Substitutions in a minibinder against a phosphotransferase system IIA domain

The target is the mannitol/fructose-specific IIA domain (Ntr-type) of the phosphotransferase system from Peptostreptococcus russellii.

Target sequence: MIVLKKELEGQYDSIKEVYEILSCILQEEGIIKNKQNLISSLIQREELGPVEIMPNFYLPHIKTDEIEDLLIVNVEGFKNNKILFILVPEENFLSYRECVIKIIMKLDEKDFIKKMESSEKILKEYLESIQK

Starting binder sequence: MSRKKTKAFKEFEKEKKELMEEIKGGKYLYNFAKSAFDIIKILYPDLTDAEAYNAVLNKTKEMYKKLQ

Structure prediction before any mutation:
């Protein structure tokens, strides 16, 4: 499991703009190969319905071949919203099943929300701790 | 038979409407349930839709209680 925290600069009006900016950052950092594939997958998921699961909390989620490990990205800088991307590797998802389920079962807890407001290191340690 | 089906369908729609009107944030609860279902299908592609919905049902009920 790879955990990242990204702070966006600028102002954005929609989550789709965040998809574009984040995918660009991930490609520039060498984490993904083709940002357009990731953007297209995230936009295609929007056709199934909104991912705002609580007020000001977005949970974008897809399976993609752009990554080899489970990638969790916490994003800040989209107004006052919290965003937690759950990106599941297409070829190696079986080993991450319980990990993702445990995260989903805790999303609404105050401690989870507080950890999303913390540093990348603290968030990573927390997400690893709930694996147990 | 047809008359019984029509009555039951009307009662089902009424109960669902009343539930949604009683829940502030009902759209978010629906979005969570749908998102959790999608994630379950990603992780367990062999589950039926019914099995996947049942897997998220208890958590959806927990979140509903917190909104009360």
């Amino acid at each position: 499991m790879i955990v990242l925290k990204k702070e966006l600069e600028g102002q954005y009006d929609s989550i789709k703009e965040v998809y574009e900016i984040l995918s660009c950052i991930l490609q520039e950092e060498g984490i993904i190969k083709n940002k357009q594939n990731l953007i297209s997958s995230l936009i295609q998921r929007e056709e199934l319905g909104p991912v705002e699961i609580m007020p000001n909390f977005y949970l974008p989620h897809i399976k993609t071949d752009e990554i080899e490990d489970l990638l969790i990205v916490n994003v800040e800088g989209f107004k006052n919203n919290k965003i937690l991307f759950i990106l599941v590797p297409e070829e190696n998802f079986l080993s991450y099943r319980e990990c993702v389920i445990k995260i989903i079962m805790k999303l609404d807890e105050k401690d989870f929300i507080k950890k999303m407001e913390s540093s990348e290191k603290i968030l990573k340690e927390y997400l690893e701790s709930i694996q147990k | 038979m047809s008359r019984k089906k029509t009555k039951a369908f009307k009662e089902f729609e009424k109960e669902k409407k009343e539930l949604m009107e009683e829940i502030k944030g009902g759209k978010y609860l629906y979005n969570f349930a749908k998102s959790a279902f999608d994630i379950i299908k990603i992780l367990y592609p062999d589950l039926t839709d019914a099995e996947a919905y049942n897997a998220v049902l208890n958590k959806t009920k927990e979140m509903y209680k917190k909104l009360q």

All structures and binding outcomes described here come from computation, not from experiment.

1. The starting design, the initial parent, receives F32L/S35D/M63E/K66A. Its F32 rests against target I53 and I104, S35 grazes the surface around target P50, and M63 and K66 meet target D108, the lysine through a salt bridge. The variant underperforms badly in silico and cannot be placed reliably on the target. Trading a positive charge for a negative one near D108 may contribute, as may shrinking F32.

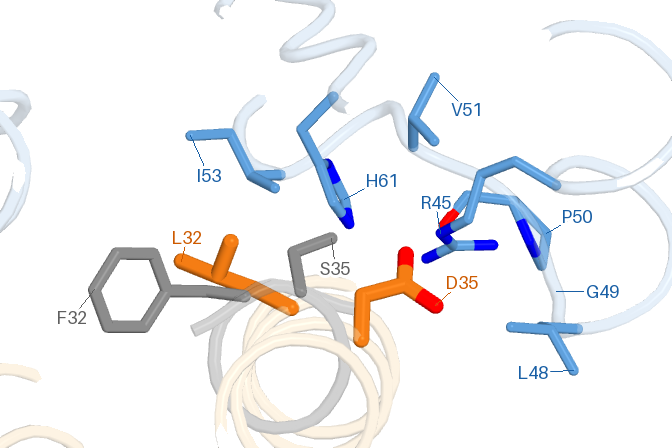
F32L and S35D overlaid on the parent's pose near target R45, P50, I53 and H61, with old side chains gray, new ones orange and target residues blue. The close-ups each come from a single predicted structure, whose polar contacts are dashed; some don't hold up in repeat predictions, and the text doesn't count them.

2. K59E reverses the charge of a lysine that lies against target M105, hydrogen-bonds to its backbone and forms a salt bridge with target D108. This variant is predicted to bind far more weakly, with no dependable binding mode. Glutamate cannot donate that hydrogen bond and would repel D108, which probably explains the cost of this single substitution.

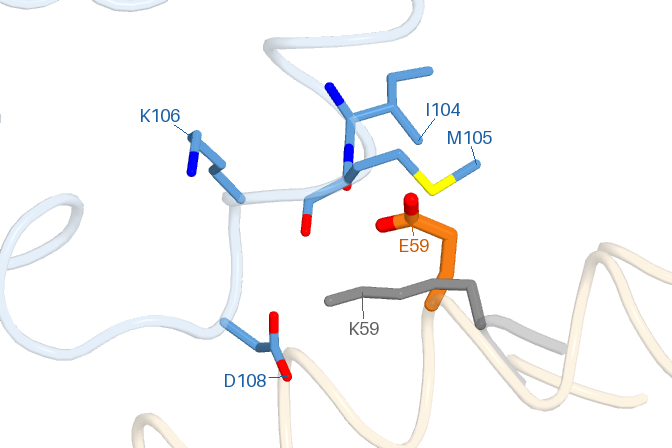
K59E overlaid on the parent's pose beside target I104, M105, K106 and D108.

3. K34L/Y44R/P45D/K59R changes K59 along with K34, which brushes target L48, and the loop residues Y44 and P45, which touch target R97 and F93 respectively. Predicted binding is much weaker. Although L34 now meets target L48 and G49, R44 brings a like charge close to target R97, and R59 keeps the salt bridge but loses the backbone hydrogen bond. Either drawback could outweigh the added contacts.

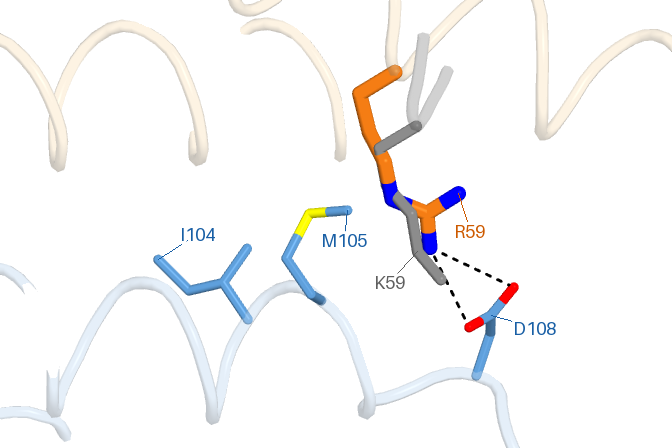
K59R with target I104, M105 and D108.

4. In Y28L/F32M/I40V/K59M, the outgoing Y28 covers the target loop from E52 to P55, F32 touches target I53 and I104, I40 touches target I101, and K59 holds target M105 and D108. The variant falls far below the parent in silico, and its placement is uncertain. Losing both aromatic rings and the lysine's charge is a plausible cause, though these effects cannot be separated.

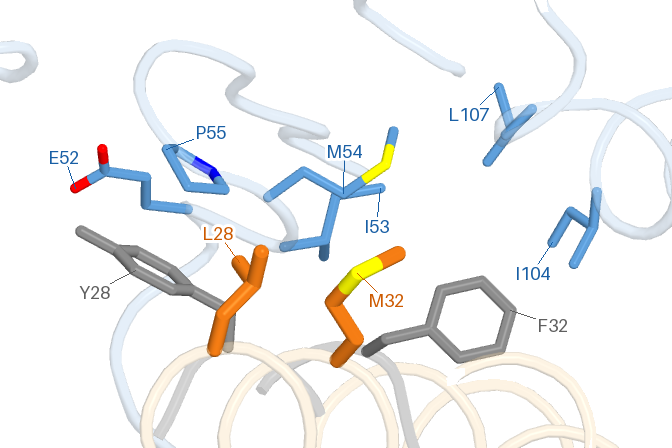
F32M and Y28L overlaid on the parent's pose near target E52 to P55, I104 and L107.

5. I40V/A55K shortens the isoleucine against target I101 and replaces an alanine that just reaches target M105. The variant outperforms the parent in silico and becomes the new parent. V40 and K55 make only light contact, but binder L43 now reaches target V88 and binder Y44 reaches target I101. The pair may let neighboring side chains settle more closely.

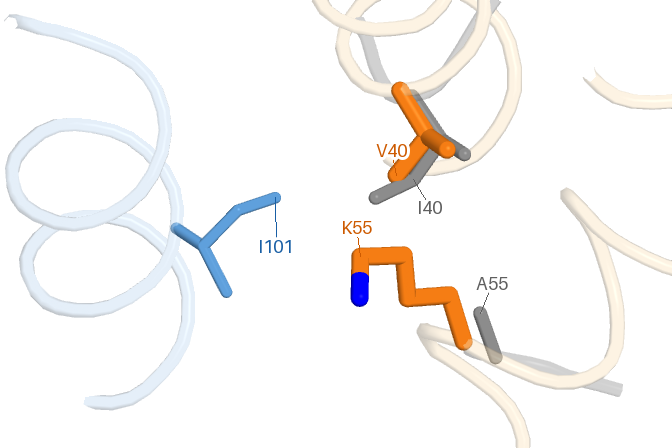
I40V and A55K, with target I101.

6. S2K/I42E/P45Y/E62R alters four varied sites. S2 has no lasting target contact, I42 sits against target I62, K63 and V88, P45 touches target F93, and E62 lies near the like-charged target D108. The variant is predicted to bind more tightly, and all four substitutions are carried forward. E42 forms a salt bridge with target K63, and Y45 keeps the contact with F93. Neither K2 nor R62 engages the target steadily, but the repulsion at position 62 is gone. Better charge matching is a likely, though unisolated, reason.

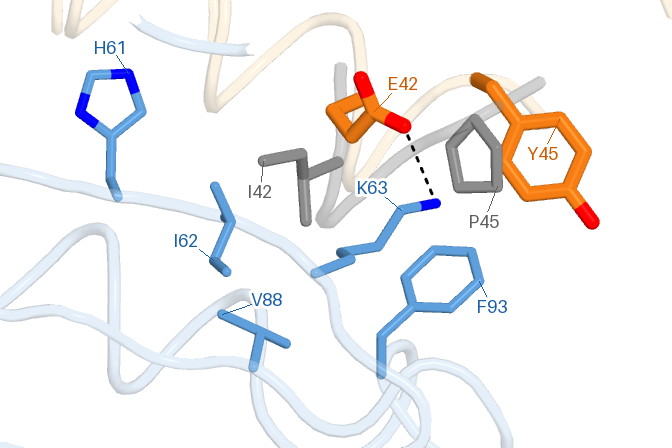
I42E and P45Y with target H61, I62, K63, V88 and F93.

7. L43A trims a leucine that contacts target K63, F93, R97 and V100. The variant performs about the same in silico, and the parent is retained. A43 keeps only R97, while other contacts shift: binder N31 gains target I53, and binder F32 exchanges target I104 for L107. Such adjustments may compensate, suggesting that a well-connected side chain need not be essential.

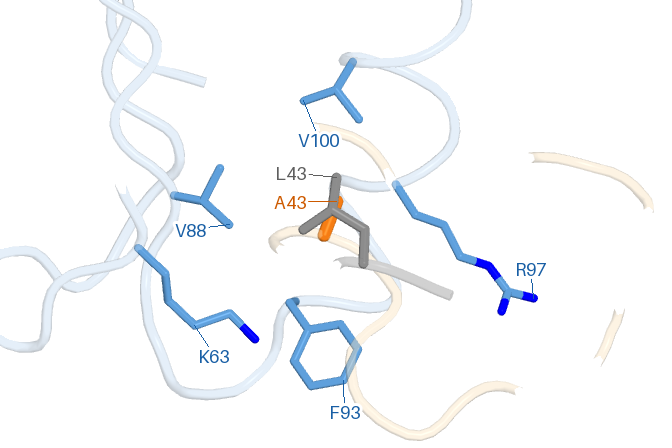
L43A with target K63, V88, F93, R97 and V100.

8. M63H replaces a methionine that, in this parent, only skims target D108. The variant is predicted to bind much more weakly. Yet H63 both lies against D108 and hydrogen-bonds to it, so the contacts do not explain the result. An added hydrogen bond is no guarantee of improvement.

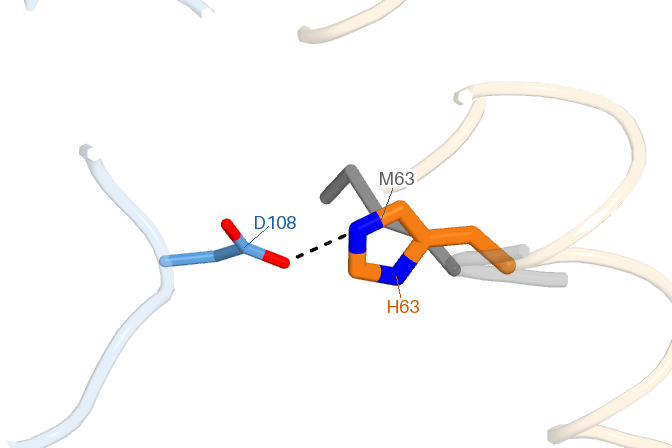
M63H beside target D108.

9. Y28I/D46P/K55Q/K59W replaces the tyrosine over target E52 to P55, an aspartate paired with target R97, and two lysines against target M105, of which K59 also pairs with target D108. It underperforms the parent by a wide margin in silico and finds no convincing position. Neither proline nor tryptophan can form a salt bridge, and isoleucine lacks tyrosine's broad face, so several anchors are probably lost together.

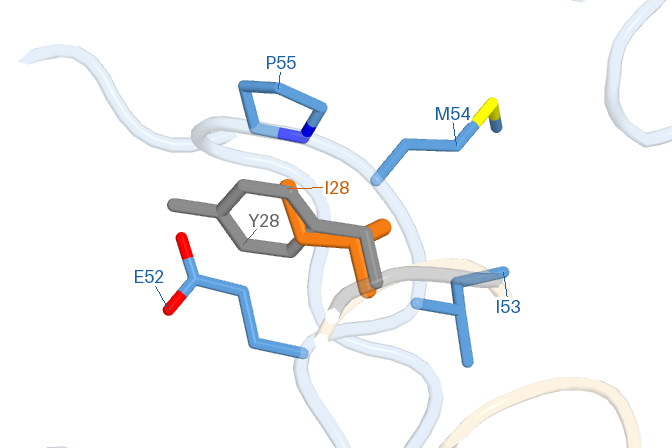
Y28I overlaid on the parent's pose against target E52, I53, M54 and P55.

10. The next variant is N31G/L43K/Y45I/K59E. In the parent, N31 touches target P50 and hydrogen-bonds to the backbone of target E52, L43 and Y45 share target F93, and K59 pairs with target D108. Predicted binding drops sharply, and no reliable complex emerges. K59E was already damaging alone in variant 2 and may suffice here, so little can be concluded about the other substitutions.

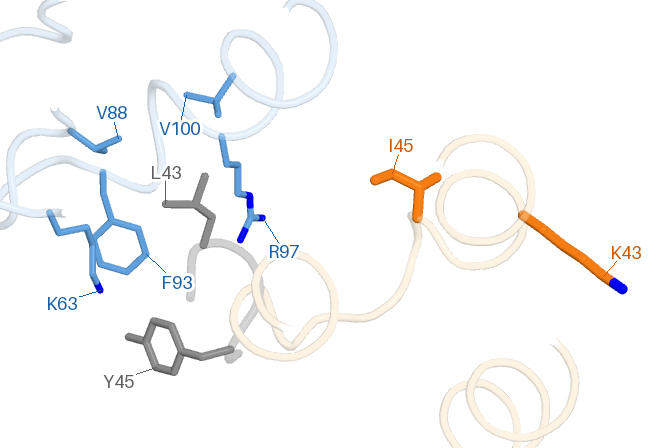
L43K and Y45I overlaid on the parent's pose near target K63, V88, F93, R97 and V100.

11. F32L/S35H/L43R/D46E changes the ring against target I53 and I104, a serine lightly touching target H61 and its surroundings, and two residues that meet target R97, D46 by a salt bridge. The variant is predicted to bind far more weakly, with its orientation unresolved. Position 43 tolerates alanine, but arginine there would add positive charge near target K63 and R97. Histidine might also crowd the serine's space.

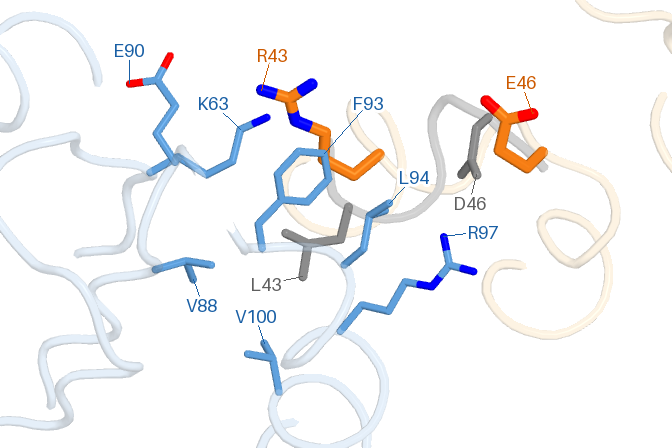
L43R and D46E overlaid on the parent's pose near target K63, E90, F93, R97 and V100.

12. N31G/I39Y/Y44F/K55N involves N31 at target P50 and E52, I39 at target H61 and I104, Y44 at target R97 and I101, and K55 at target M105. In silico it greatly underperforms, yielding no trustworthy arrangement. Glycine removes a hydrogen-bonding side chain and tends to destabilize a helix, while tyrosine may not fit the space that I39 fills.

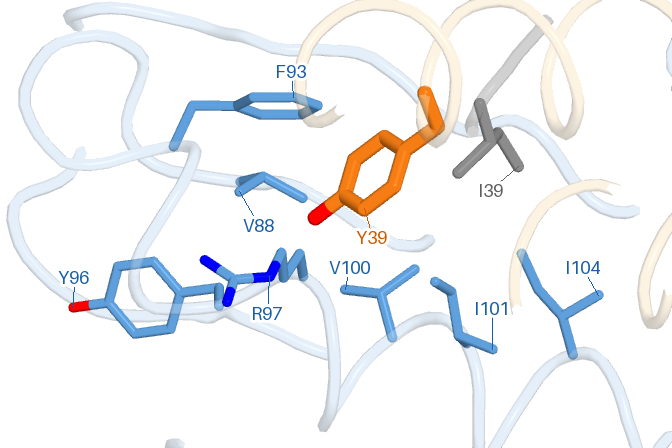
I39Y overlaid on the parent's pose near target V88, F93, Y96, R97, V100, I101 and I104.

13. I39M changes only the isoleucine against target H61 and I104. The variant is predicted to bind more weakly than the parent. Methionine reaches the same partners, so the contacts alone give no explanation. The compact, branched isoleucine may fit better than a flexible chain, which would also be consistent with the tyrosine in variant 12.

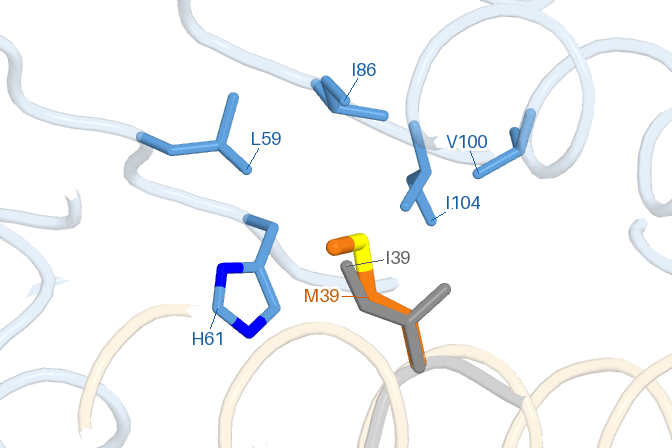
I39M with target L59, H61, I86, V100 and I104.

14. L47S replaces a loop leucine that makes only glancing contact with target R97. This variant outperforms the parent in silico and takes its place. S47 has no persistent target contact, and binder K55 loosens its contact with target M105, so the interface does not account for the gain. A small polar residue may simply suit this binder loop.

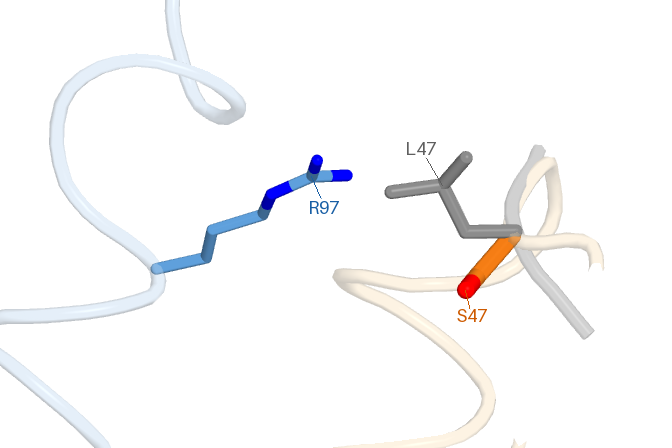
L47S near target R97.

15. V56F puts an aromatic ring in place of a valine in helix 3 that grazes target M105. Predicted binding is far weaker, and the binder has no well-defined position on the target. The ring probably lacks room, either at the interface or among the binder's own helices. Light contact does not necessarily mean that there is space to fill.

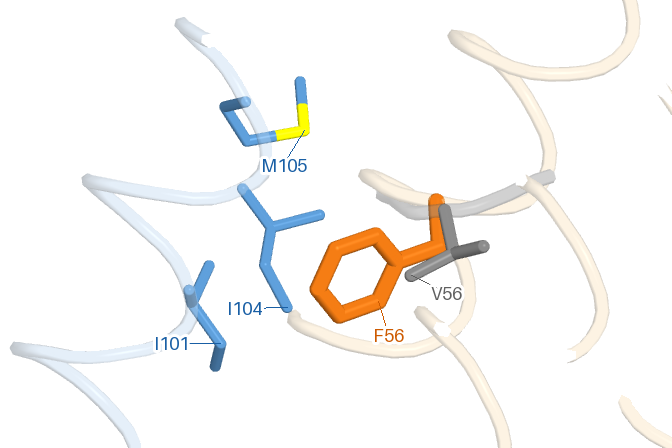
V56F near target I101, I104 and M105.

16. Y28F/E42K/L43I/K55E alters Y28 on the target's E52 to P55 loop, E42 at its salt bridge with target K63, L43 near target F93 and R97, and K55 at the edge of target I101 and M105. The variant underperforms heavily in silico. F28 preserves the loop contacts, but K42 gives up the salt bridge and approaches the like-charged target R45. Target R97 also loses its backbone hydrogen bond with position 43 and its salt bridge with binder D46. These losses seem to outweigh new bonds from binder S35 and D38 to target R45.

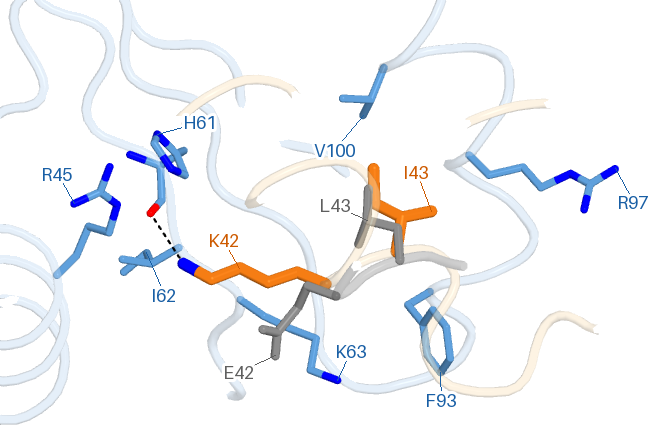
L43I and E42K with target R45, H61, I62, K63, F93, R97 and V100.

17. In Y28L/L29Y/N31S/Y44W, the first three positions line the target stretch from P50 to P55, L29 only lightly, while Y44 rests on target R97 and I101. The variant is predicted to bind much more weakly and has no credible docked structure. As in variants 4 and 9, an aliphatic residue at position 28 accompanies an uncertain complex. This suggests that the ring matters, although it is never removed alone.

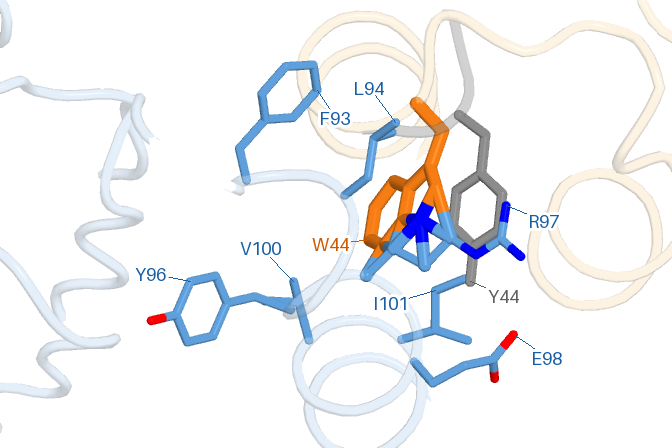
Y44W near target F93, L94, Y96, R97, E98, V100 and I101.

18. A36L/E42I/K55R/V56K restores isoleucine in place of the glutamate paired with target K63, and enlarges three residues that skim target I101, I104 or M105. It trails the parent by a large margin in silico, with no secure placement. The salt bridge is forfeited, but earlier parents accommodated I42. Crowding at positions 36 and 56 is therefore a likelier cause, in keeping with V56F.

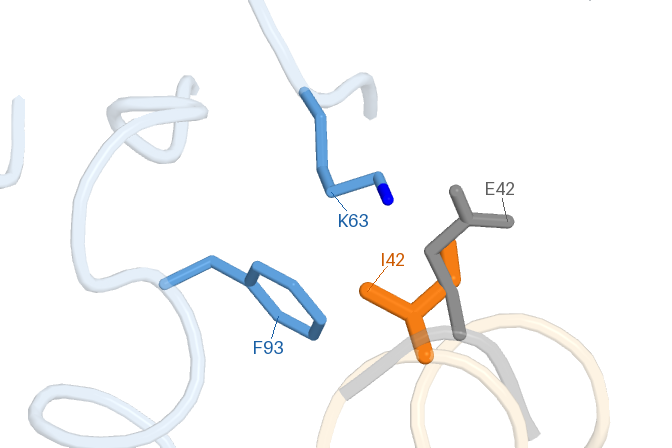
E42I near target K63 and F93.

The best design overall is variant 14, which carries S2K/I40V/I42E/P45Y/L47S/A55K/E62R relative to the start. It is predicted to bind far more tightly than the starting design, and its interface is modelled with confidence.

Final binder sequence: MKRKKTKAFKEFEKEKKELMEEIKGGKYLYNFAKSAFDIVKELYYDSTDAEAYNKVLNKTKRMYKKLQ

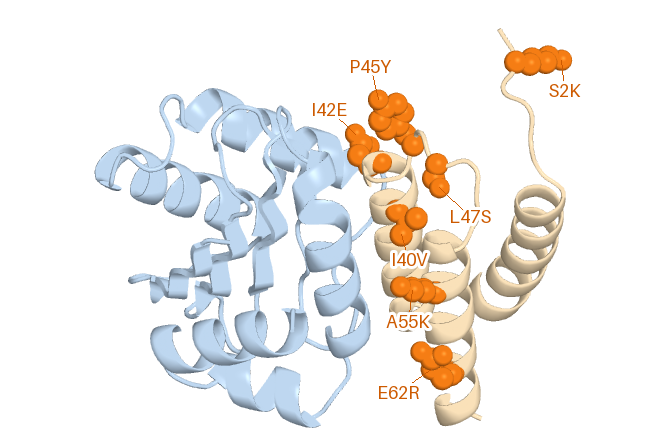
The whole final complex, with the target pale blue, the binder pale orange and the side chains that differ from the start as orange spheres.

For this target, the predictions favor a largely hydrophobic face on helix 2 with well-matched charges around it. Aromatic Y28 and F32 cover the target's E52 to P55 loop and I104, while N31 hydrogen-bonds to the backbone of target E52. Branched I39 sits against target H61 and I104, and V40 against target I101. L43, Y44 and Y45 meet the patch around target F93 and R97, although alanine is tolerated at 43. Among the charges, the clearest case is K59, which engages target D108 and the M105 backbone. Acidic E42 and D46 complement target K63 and R97, and a small polar residue is preferred to leucine at 47.

The predictions disfavor glutamate at 59, methionine at 39, phenylalanine at 56 and histidine at 63, each tested alone. With less certainty, because the evidence comes from combined substitutions, they also argue against removing the rings at 28 and 32, enlarging positions 35 and 36, and placing positive charge at 42 to 44, near the target's R45, K63 and R97.